Nanobody design against a Bacteroidota/Chlorobiota toxin

The target is a toxin from the Bacteroidota/Chlorobiota group.

Target sequence: MKLKFEISELALEDLDNIWEYTVEQWSNEQANKYYNEIFSVIGKICENFDIGKPIDDVKKGHRRTNVKSHMIIYKVKGTTVYIDRILHQKMDIEKHLDE

Starting nanobody, numbered sequentially along the chain: EVQLQASGGGLVQAGGSLRLSCAASGRISRARPMAWFRQAPGKEREFVTAILVRDGRTSYTDSVKGRFTISRDNAKNTVYLEMNSLKPEDTAVYYCATGVLLDFSYAKYPEEYDYWGQGTQVTVSS

Modelled complex:
Amino acid sequence: MKLKFEISELALEDLDNIWEYTVEQWSNEQANKYYNEIFSVIGKICENFDIGKPIDDVKKGHRRTNVKSHMIIYKVKGTTVYIDRILHQKMDIEKHLDE
Amino acid sequence: EVQLQASGGGLVQAGGSLRLSCAASGRISRARPMAWFRQAPGKEREFVTAILVRDGRTSYTDSVKGRFTISRDNAKNTVYLEMNSLKPEDTAVYYCATGVLLDFSYAKYPEEYDYWGQGTQVTVSS
Repeated sequence: MKLKFEISELALEDLDNIWEYTVEQWSNEQANKYYNEIFSVIGKICENFDIGKPIDDVKKGHRRTNVKSHMIIYKVKGTTVYIDRILHQKMDIEKHLDE
Repeated sequence: EVQLQASGGGLVQAGGSLRLSCAASGRISRARPMAWFRQAPGKEREFVTAILVRDGRTSYTDSVKGRFTISRDNAKNTVYLEMNSLKPEDTAVYYCATGVLLDFSYAKYPEEYDYWGQGTQVTVSS
């Protein structure tokens, strides 16, 4: 049984920014493809949250998993996966999580 | 948070048409679908249609295919439901909703939606 998920408003803004950047650099078609890949990884997290690596040294209880040049930052509470941010892999996770 | 305002309901004779609107309080993330559900007295809320904001994909319940058309105006943060060839069984309170779906095939499930507008009444007389 897969877990439910919730996406934070900041993560939704991250997704919109990724969309806009991808459209600007590539195309609407590539942006749709990248969105689908991100949500596919979220689905995999909901099926097995352990696929992400723990990042307790940055933020207790959090995990990350990669999709292309971005990382999905999430935590699990009860039966729900909380998607906190979707950050570029070069970003400082701790700085952006405490916003 | 998202606030949704549904409008455009009314009384119409069978065979007639109505256009419903669902306006959002601000820009809607491209990740969110917009959906219409309806609830007749004494019945459970049922899925009518949904549109995915980012690419315009749509889904319709079988009983409205060919008669109802959902569309979007992203500049106005508004979705429309054009209802044609209305039947008495279309009588219900119509609700718009939004959420985030892992896959668009989940658009028909009301538990996938976290923000709901107040309803607008559609009454179709015979």

Nothing here was measured: all structures and all effects on binding are a model's predictions.

Round 1 makes Arg54Thr in the nanobody's CDR2 and Leu101Ile in CDR3, and predicted affinity is lower than for the starting design. Arg54 lies against the target's Trp19 and Tyr35 and hydrogen-bonds to its Asn32 and Asn36, whereas Leu101 only grazes target Phe5 and Phe39. The variant cannot be placed reliably on the toxin. Threonine probably lacks arginine's reach, though the two replacements are not tested separately. The starting design remains the running best.

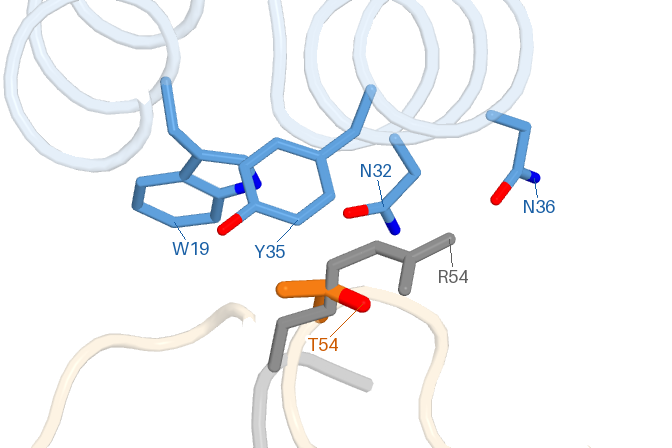
Arg54Thr beside target Trp19, Asn32, Tyr35 and Asn36, with the old side chain gray, the new one orange and target residues blue. Each close-up shows one of several predicted models, with close polar atoms joined by dashes; a bond that most other predictions lack is treated as absent in the text.

Round 2 pairs Asp55Asn in CDR2 with Leu102Tyr in CDR3, and the predicted effect is strongly negative. Asp55 just brushes the target's Asn32, while Leu102 sits against its Phe5, Ile42 and Gly43. No dependable binding position emerges for the variant. A larger ring with a polar tip may fit poorly on this hydrophobic patch.

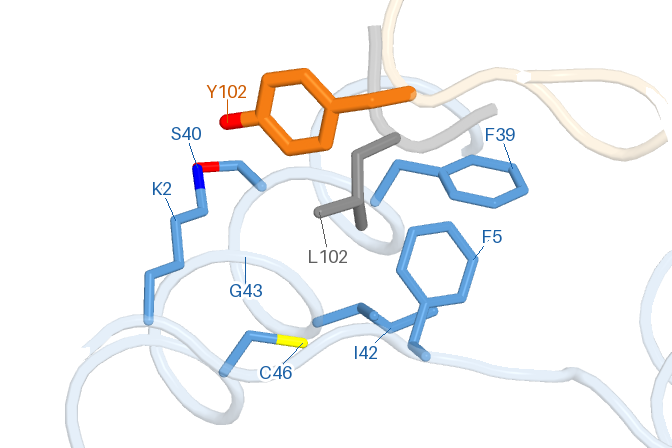
Leu102Tyr with target Phe5, Phe39, Ile42, Gly43 and nearby residues.

In round 3, Arg27Ile in CDR1 and Leu101Met are together predicted to be harmless, with no real gain. Isoleucine gives up Arg27's salt bridge to target Asp16 and finds no lasting contact of its own. Met101 skims the target's Phe5 and Phe39 as leucine does. The salt bridge therefore looks dispensable, perhaps because water competes well for exposed charges. Neither replacement is kept.

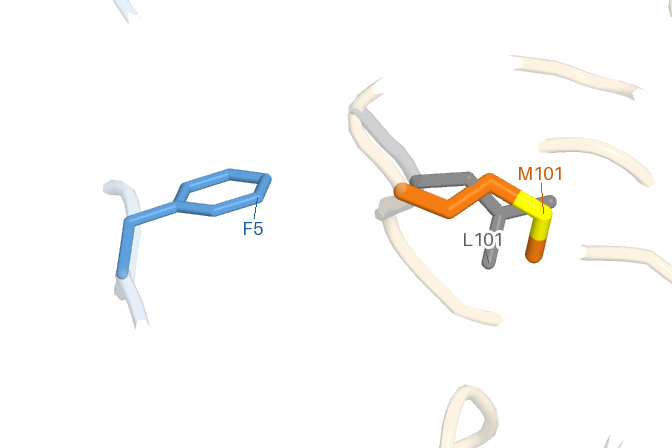
Leu101Met next to target Phe5.

With Ser29Val in CDR1 and Tyr106Leu in CDR3, the round 4 variant is predicted to bind much more weakly. Ser29 rests on the target's Leu12 and hydrogen-bonds to its Asp16, and Tyr106 hydrogen-bonds to target Lys2. The variant's placement is uncertain, but neither new side chain can form a hydrogen bond. Losing either bond, or both, could account for the result.

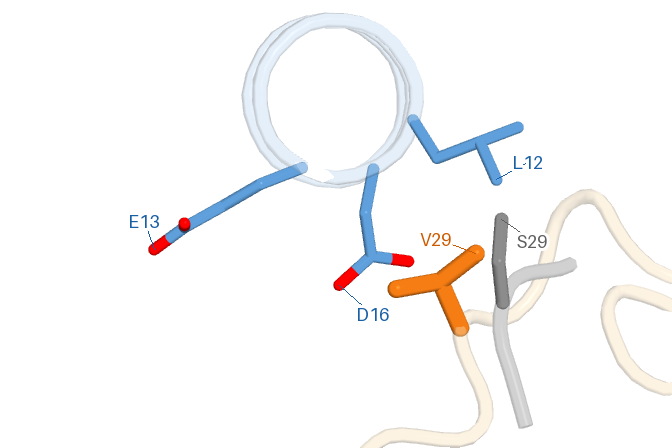
Ser29Val with target Leu12, Glu13 and Asp16.

Round 5 combines Ala31Met in CDR1 with Val100Ala in CDR3, which is predicted to weaken binding greatly. Ala31 touches the target's Phe39, and Val100 nestles among its Phe5, Ile7, Leu12 and Phe39. The model finds no convincing arrangement for the new complex. Shrinking the valine plausibly leaves a hydrophobic gap, while methionine may need more room than position 31 offers.

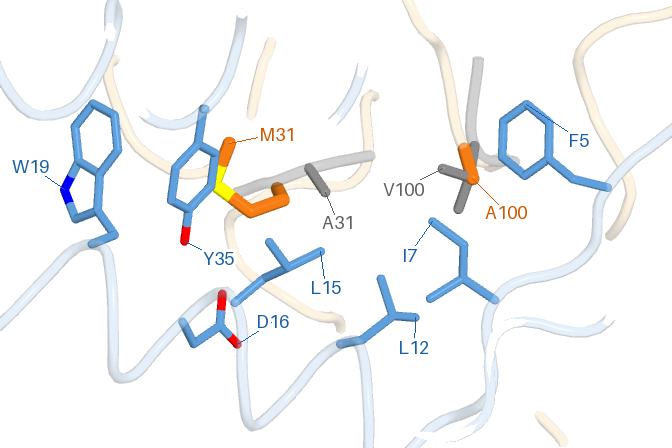
Ala31Met and Val100Ala with target Phe5, Ile7, Leu12, Trp19, Tyr35 and nearby residues.

Round 6 brings Arg27His and Ala31Tyr, and predicted affinity is far lower. These replace the salt bridge to target Asp16 and the methyl group against target Phe39, and the resulting complex is too uncertain to read. Since Arg27 is removed without apparent cost in round 3, crowding by the tyrosine is the likelier explanation.

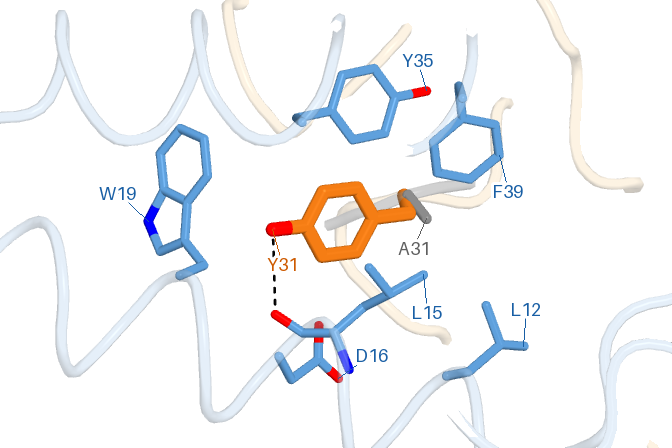
Ala31Tyr among target Leu12, Leu15, Asp16, Trp19, Tyr35 and Phe39.

In round 7, Arg57Leu in CDR2 with Leu102Tyr is predicted to be very harmful. Arg57 makes only a glancing contact with target Asn36, so more is at stake in Leu102's packing against the target's Phe5, Ile42 and Gly43. As in round 2, the variant has no reliable placement. The shared tyrosine is the natural suspect, although it is not tried alone.

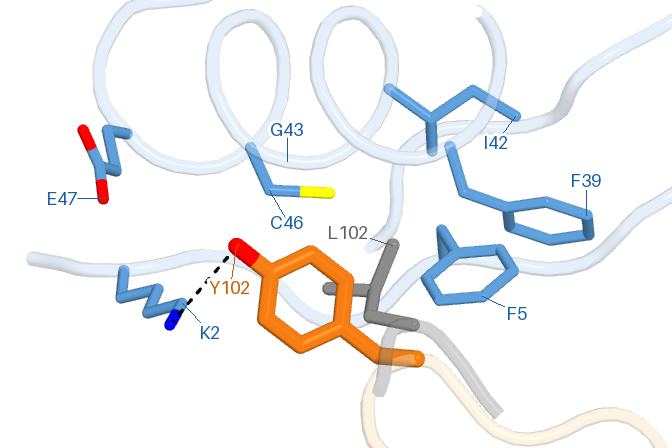
Leu102Tyr with target Phe5, Phe39, Ile42, Gly43, Cys46 and nearby residues.

Round 8 makes Arg27Tyr and Tyr106Arg, leaving predicted affinity about the same. Tyr27 lies against the target's Glu13 and Asp16 and trades the salt bridge for a hydrogen bond to Asp16. Arg106 loses the bond to target Lys2 and makes no steady contact. Elsewhere, the nanobody's Arg30 gains packing on target Asp16 and its Ala31 on target Tyr35, while its Arg54 releases target Asn32. The Lys2 bond seems expendable, which points toward Ser29Val as the trouble in round 4. The starting design is still the running best.

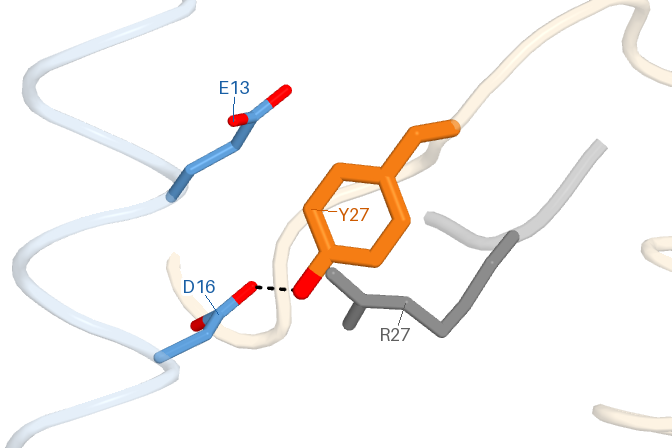
Arg27Tyr beside target Glu13 and Asp16.

Round 9 introduces Arg30Ile in CDR1 and Leu101Pro, and the variant is predicted to bind much more tightly. Arg30 packs on the target's Trp19, forms a salt bridge with its Glu20 and makes a backbone hydrogen bond to its Asp16. Ile30 keeps that backbone bond and packs against the target's Leu15, Asp16, Trp19 and Tyr35, a largely hydrophobic site that seems suited to a branched, nonpolar side chain. Pro101 still only skims target Phe5 and Phe39, but it may stiffen CDR3, so the credit cannot be divided.

Other contacts shift too. The nanobody's Arg27 picks up a salt bridge to target Glu20, and its Ala31 moves from target Phe39 to Tyr35. Its Arg54 loses the bond to target Asn36, and its Val100 loses contact with target Phe5. Both replacements enter the running best.

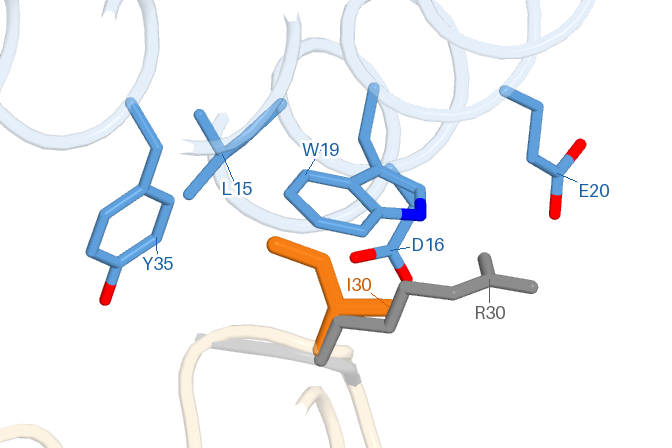
Arg30Ile with target Leu15, Asp16, Trp19, Glu20 and Tyr35.

Round 10 adds Pro33Val in CDR1 and Leu52Ala in CDR2, and the predicted effect is positive. Neither position is in steady contact with the toxin before or after, so contacts do not explain the gain. The pair might help the loops settle into their bound shape. Both are carried forward, and the running best now has Ile30, Val33, Ala52 and Pro101.

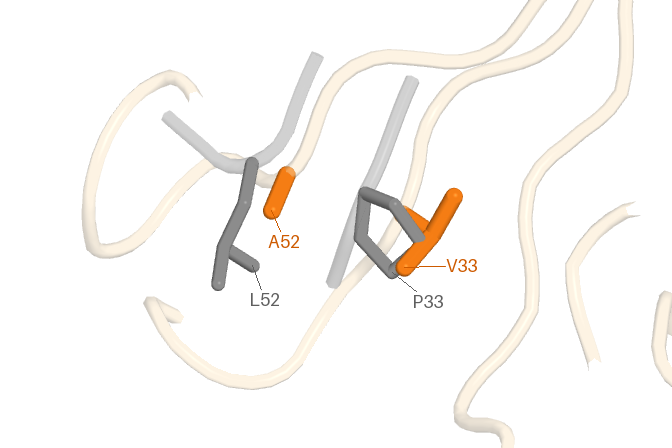
Pro33Val and Leu52Ala, with no target residue close enough to be drawn.

In round 11, Ile30Leu and Leu102Tyr give much lower predicted affinity than the running best. Leu30 holds on to the target's Asp16 and Trp19 but loses its Leu15 and Tyr35. Leu102 by now covers the target's Phe5, Phe39, Ile42 and Gly43, of which tyrosine retains only Phe5, and the nanobody's Val100 slips off target Ile7. Both hydrophobic patches lose packing, which suggests that shape matters here as well as greasiness.

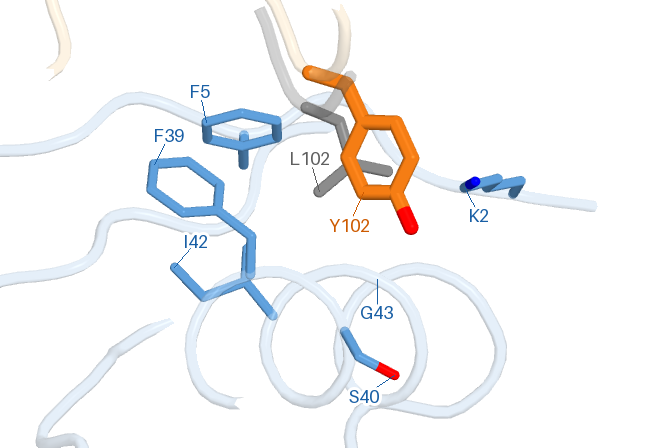
Leu102Tyr with target Lys2, Phe5, Phe39, Ser40, Ile42 and Gly43.

Round 12 tries Arg54Ser with Glu111Leu in CDR3, and the pair is predicted to weaken binding sharply. Ser54 still touches target Trp19 but lacks arginine's packing on target Tyr35 and its hydrogen bond to target Asn32. Position 111 has no lasting contact in either form. Together with round 1, this suggests that a short hydroxyl-bearing side chain cannot replace the long arginine, though an indirect effect of Leu111 remains possible.

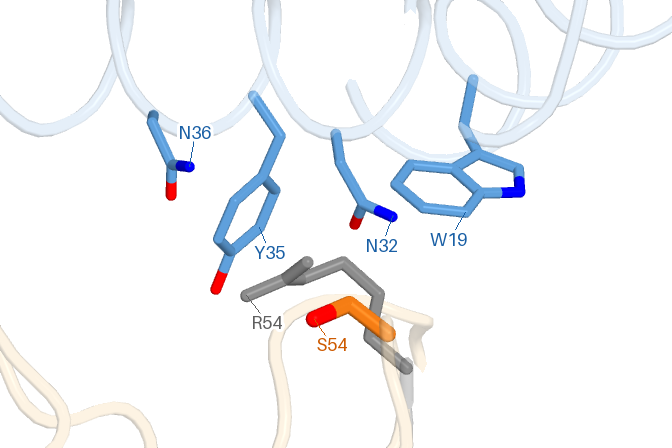
Arg54Ser beside target Trp19, Asn32, Tyr35 and Asn36.

For Ile30Trp with Leu102Arg in round 13, the predicted effect is strongly negative. Despite its size, Trp30 keeps only the contacts with target Asp16 and Trp19, missing Leu15 and Tyr35. Arg102 touches only target Phe5, and the nanobody's Val100 again loses target Ile7. Tryptophan may be too broad to sit where isoleucine does, and a charged group is probably a poor match for the nonpolar surface under position 102.

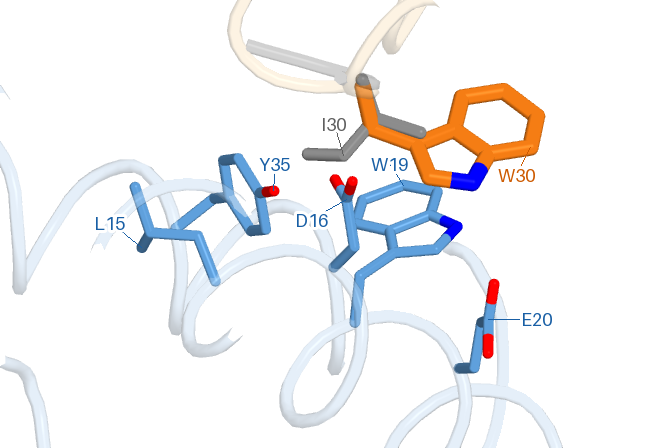
Ile30Trp with target Leu15, Asp16, Trp19, Glu20 and Tyr35.

Round 14 restores the original arginine through Ile30Arg and adds Ala31Asn, and the variant is predicted to bind far more weakly. Arg30 forms salt bridges with the target's Asp16 and Glu20 and stays on its Trp19, but gives up its Leu15 and Tyr35. Asn31 keeps alanine's contact with target Tyr35, adds target Leu12 and Leu15, and hydrogen-bonds to target Asp16. These new polar bonds apparently do not repay the loss of isoleucine's packing or the cost of putting an amide among hydrophobic residues.

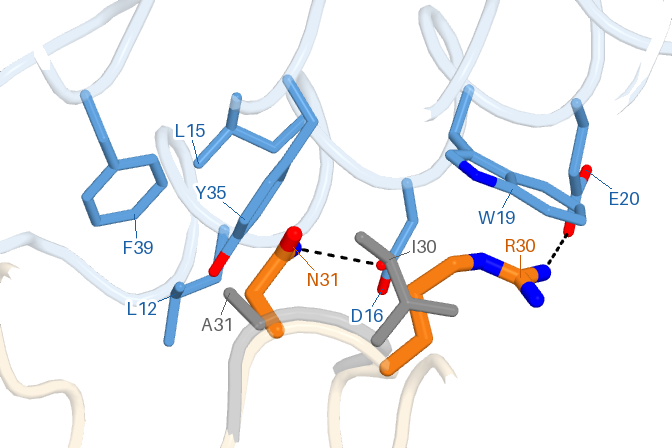
Ile30Arg and Ala31Asn among target Leu12, Leu15, Asp16, Trp19, Glu20, Tyr35 and Phe39.

Round 15 makes Ala31Val and Pro101His, a combination predicted to be very harmful. In the running best, Ala31 lies against target Tyr35 and Pro101 lightly brushes target Phe5 and Phe39. The variant cannot be positioned with confidence. Even valine may be too large at position 31, in line with the methionine, tyrosine and asparagine results, but histidine could also disturb the shape of CDR3.

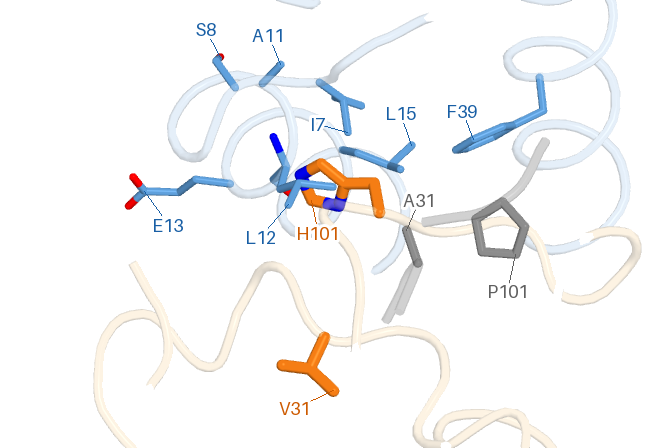
Ala31Val and Pro101His laid onto the earlier design's pose, with target Ile7, Leu12, Leu15, Phe39 and nearby residues.

Predicted affinity is much lower in round 16, with Ser29Ala and Ile30Pro. Ala29 stays on target Leu12 but has no hydroxyl to offer target Asp16. Pro30 merely touches that aspartate, losing the target's Leu15, Trp19 and Tyr35 along with the backbone hydrogen bond, as expected for a residue with no backbone NH. The nanobody's Val100 also loses target Leu12. The pair thus appears to strip away much of CDR1's grip.

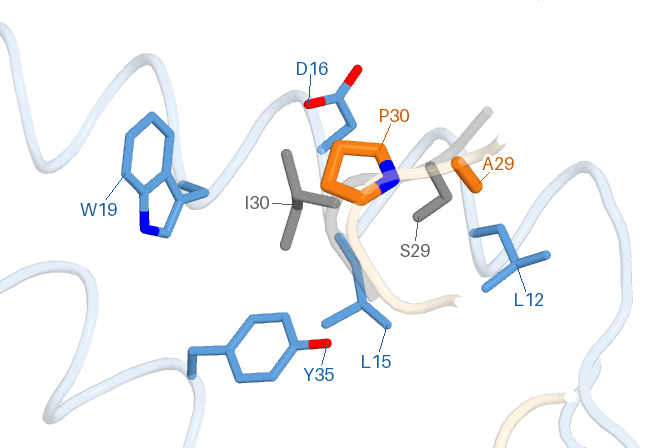
Ile30Pro and Ser29Ala with target Leu12, Leu15, Asp16, Trp19 and Tyr35.

Round 17 combines Ile30Lys and Tyr106Asp, and is predicted to weaken binding greatly. No trustworthy structure of the complex results. Tyr106 only grazes target Lys2 in the running best, so the likelier cause is exchanging isoleucine for a flexible, charged side chain beside the target's Leu15, Trp19 and Tyr35.

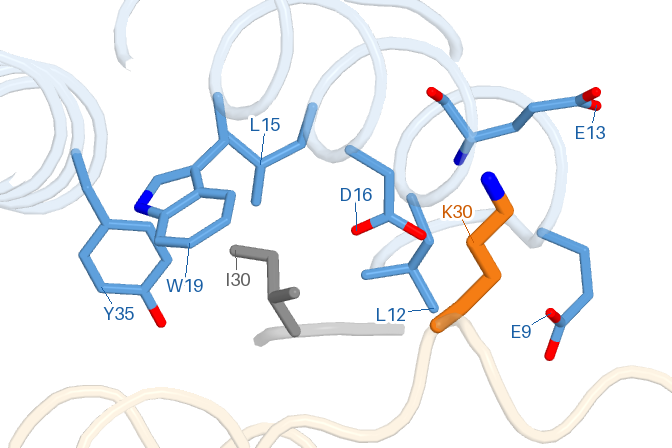
Ile30Lys laid onto the earlier design's pose, with target Leu15, Asp16, Trp19, Tyr35 and nearby residues.

In round 18, Ser29Tyr with Ile30Leu is predicted to bind much more weakly. The variant's position on the toxin is unresolved. Tyrosine is probably too long to reproduce serine's hydrogen bond to target Asp16 while fitting beside target Leu12, and Leu30 already shows reduced packing in round 11. Either could contribute.

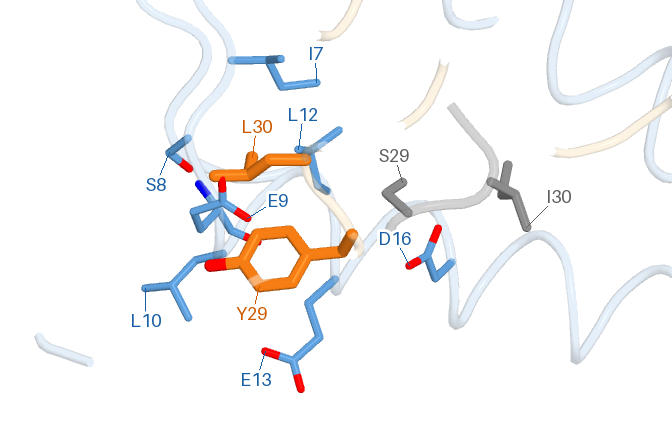
Ser29Tyr and Ile30Leu laid onto the earlier design's pose, with target Glu9, Leu12, Glu13, Asp16 and nearby residues.

The best design overall is the one from round 10, carrying Arg30Ile, Pro33Val, Leu52Ala and Leu101Pro. It is predicted to bind much more tightly than the starting nanobody, and its interface is modelled with confidence.

Final sequence: EVQLQASGGGLVQAGGSLRLSCAASGRISIARVMAWFRQAPGKEREFVTAIAVRDGRTSYTDSVKGRFTISRDNAKNTVYLEMNSLKPEDTAVYYCATGVPLDFSYAKYPEEYDYWGQGTQVTVSS

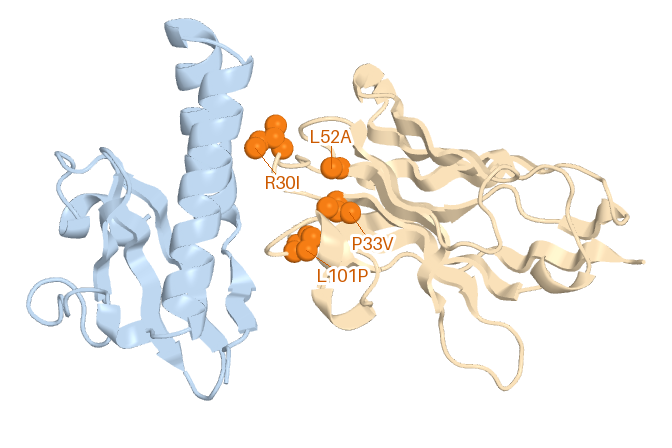
The whole final complex, with the target pale blue, the nanobody pale orange and side chains that differ from the start as orange spheres.

The predictions favor compact, nonpolar side chains on the toxin's hydrophobic helical face. In CDR1, that means isoleucine at position 30 against the target's Leu15, Trp19 and Tyr35, with a small alanine at 31. In CDR3, it means Val100 against target Ile7, Leu12 and Phe39, and Leu102 against target Phe5, Phe39, Ile42 and Gly43. Pro101, Val33 and Ala52 accompany the predicted gains with little or no direct contact.

The favored polar contacts are hydrogen bonds from Ser29 and the backbone of residue 30 to target Asp16, and a long Arg54 that crosses target Trp19 and Tyr35 to reach Asn32. The nanobody's Arg32 forms a salt bridge with target Glu9 but is never varied. Its Arg27 meets target Glu9, Glu13 and Asp16, yet both it and Tyr106 appear replaceable in the starting design.

Every replacement comes in a pair, so individual preferences remain inferences. With that limit, the predictions argue against charge or aromatic bulk at nanobody positions 30 and 102, leucine or proline at 30, enlarging Ala31, shortening Arg54 or Val100, and replacing Ser29.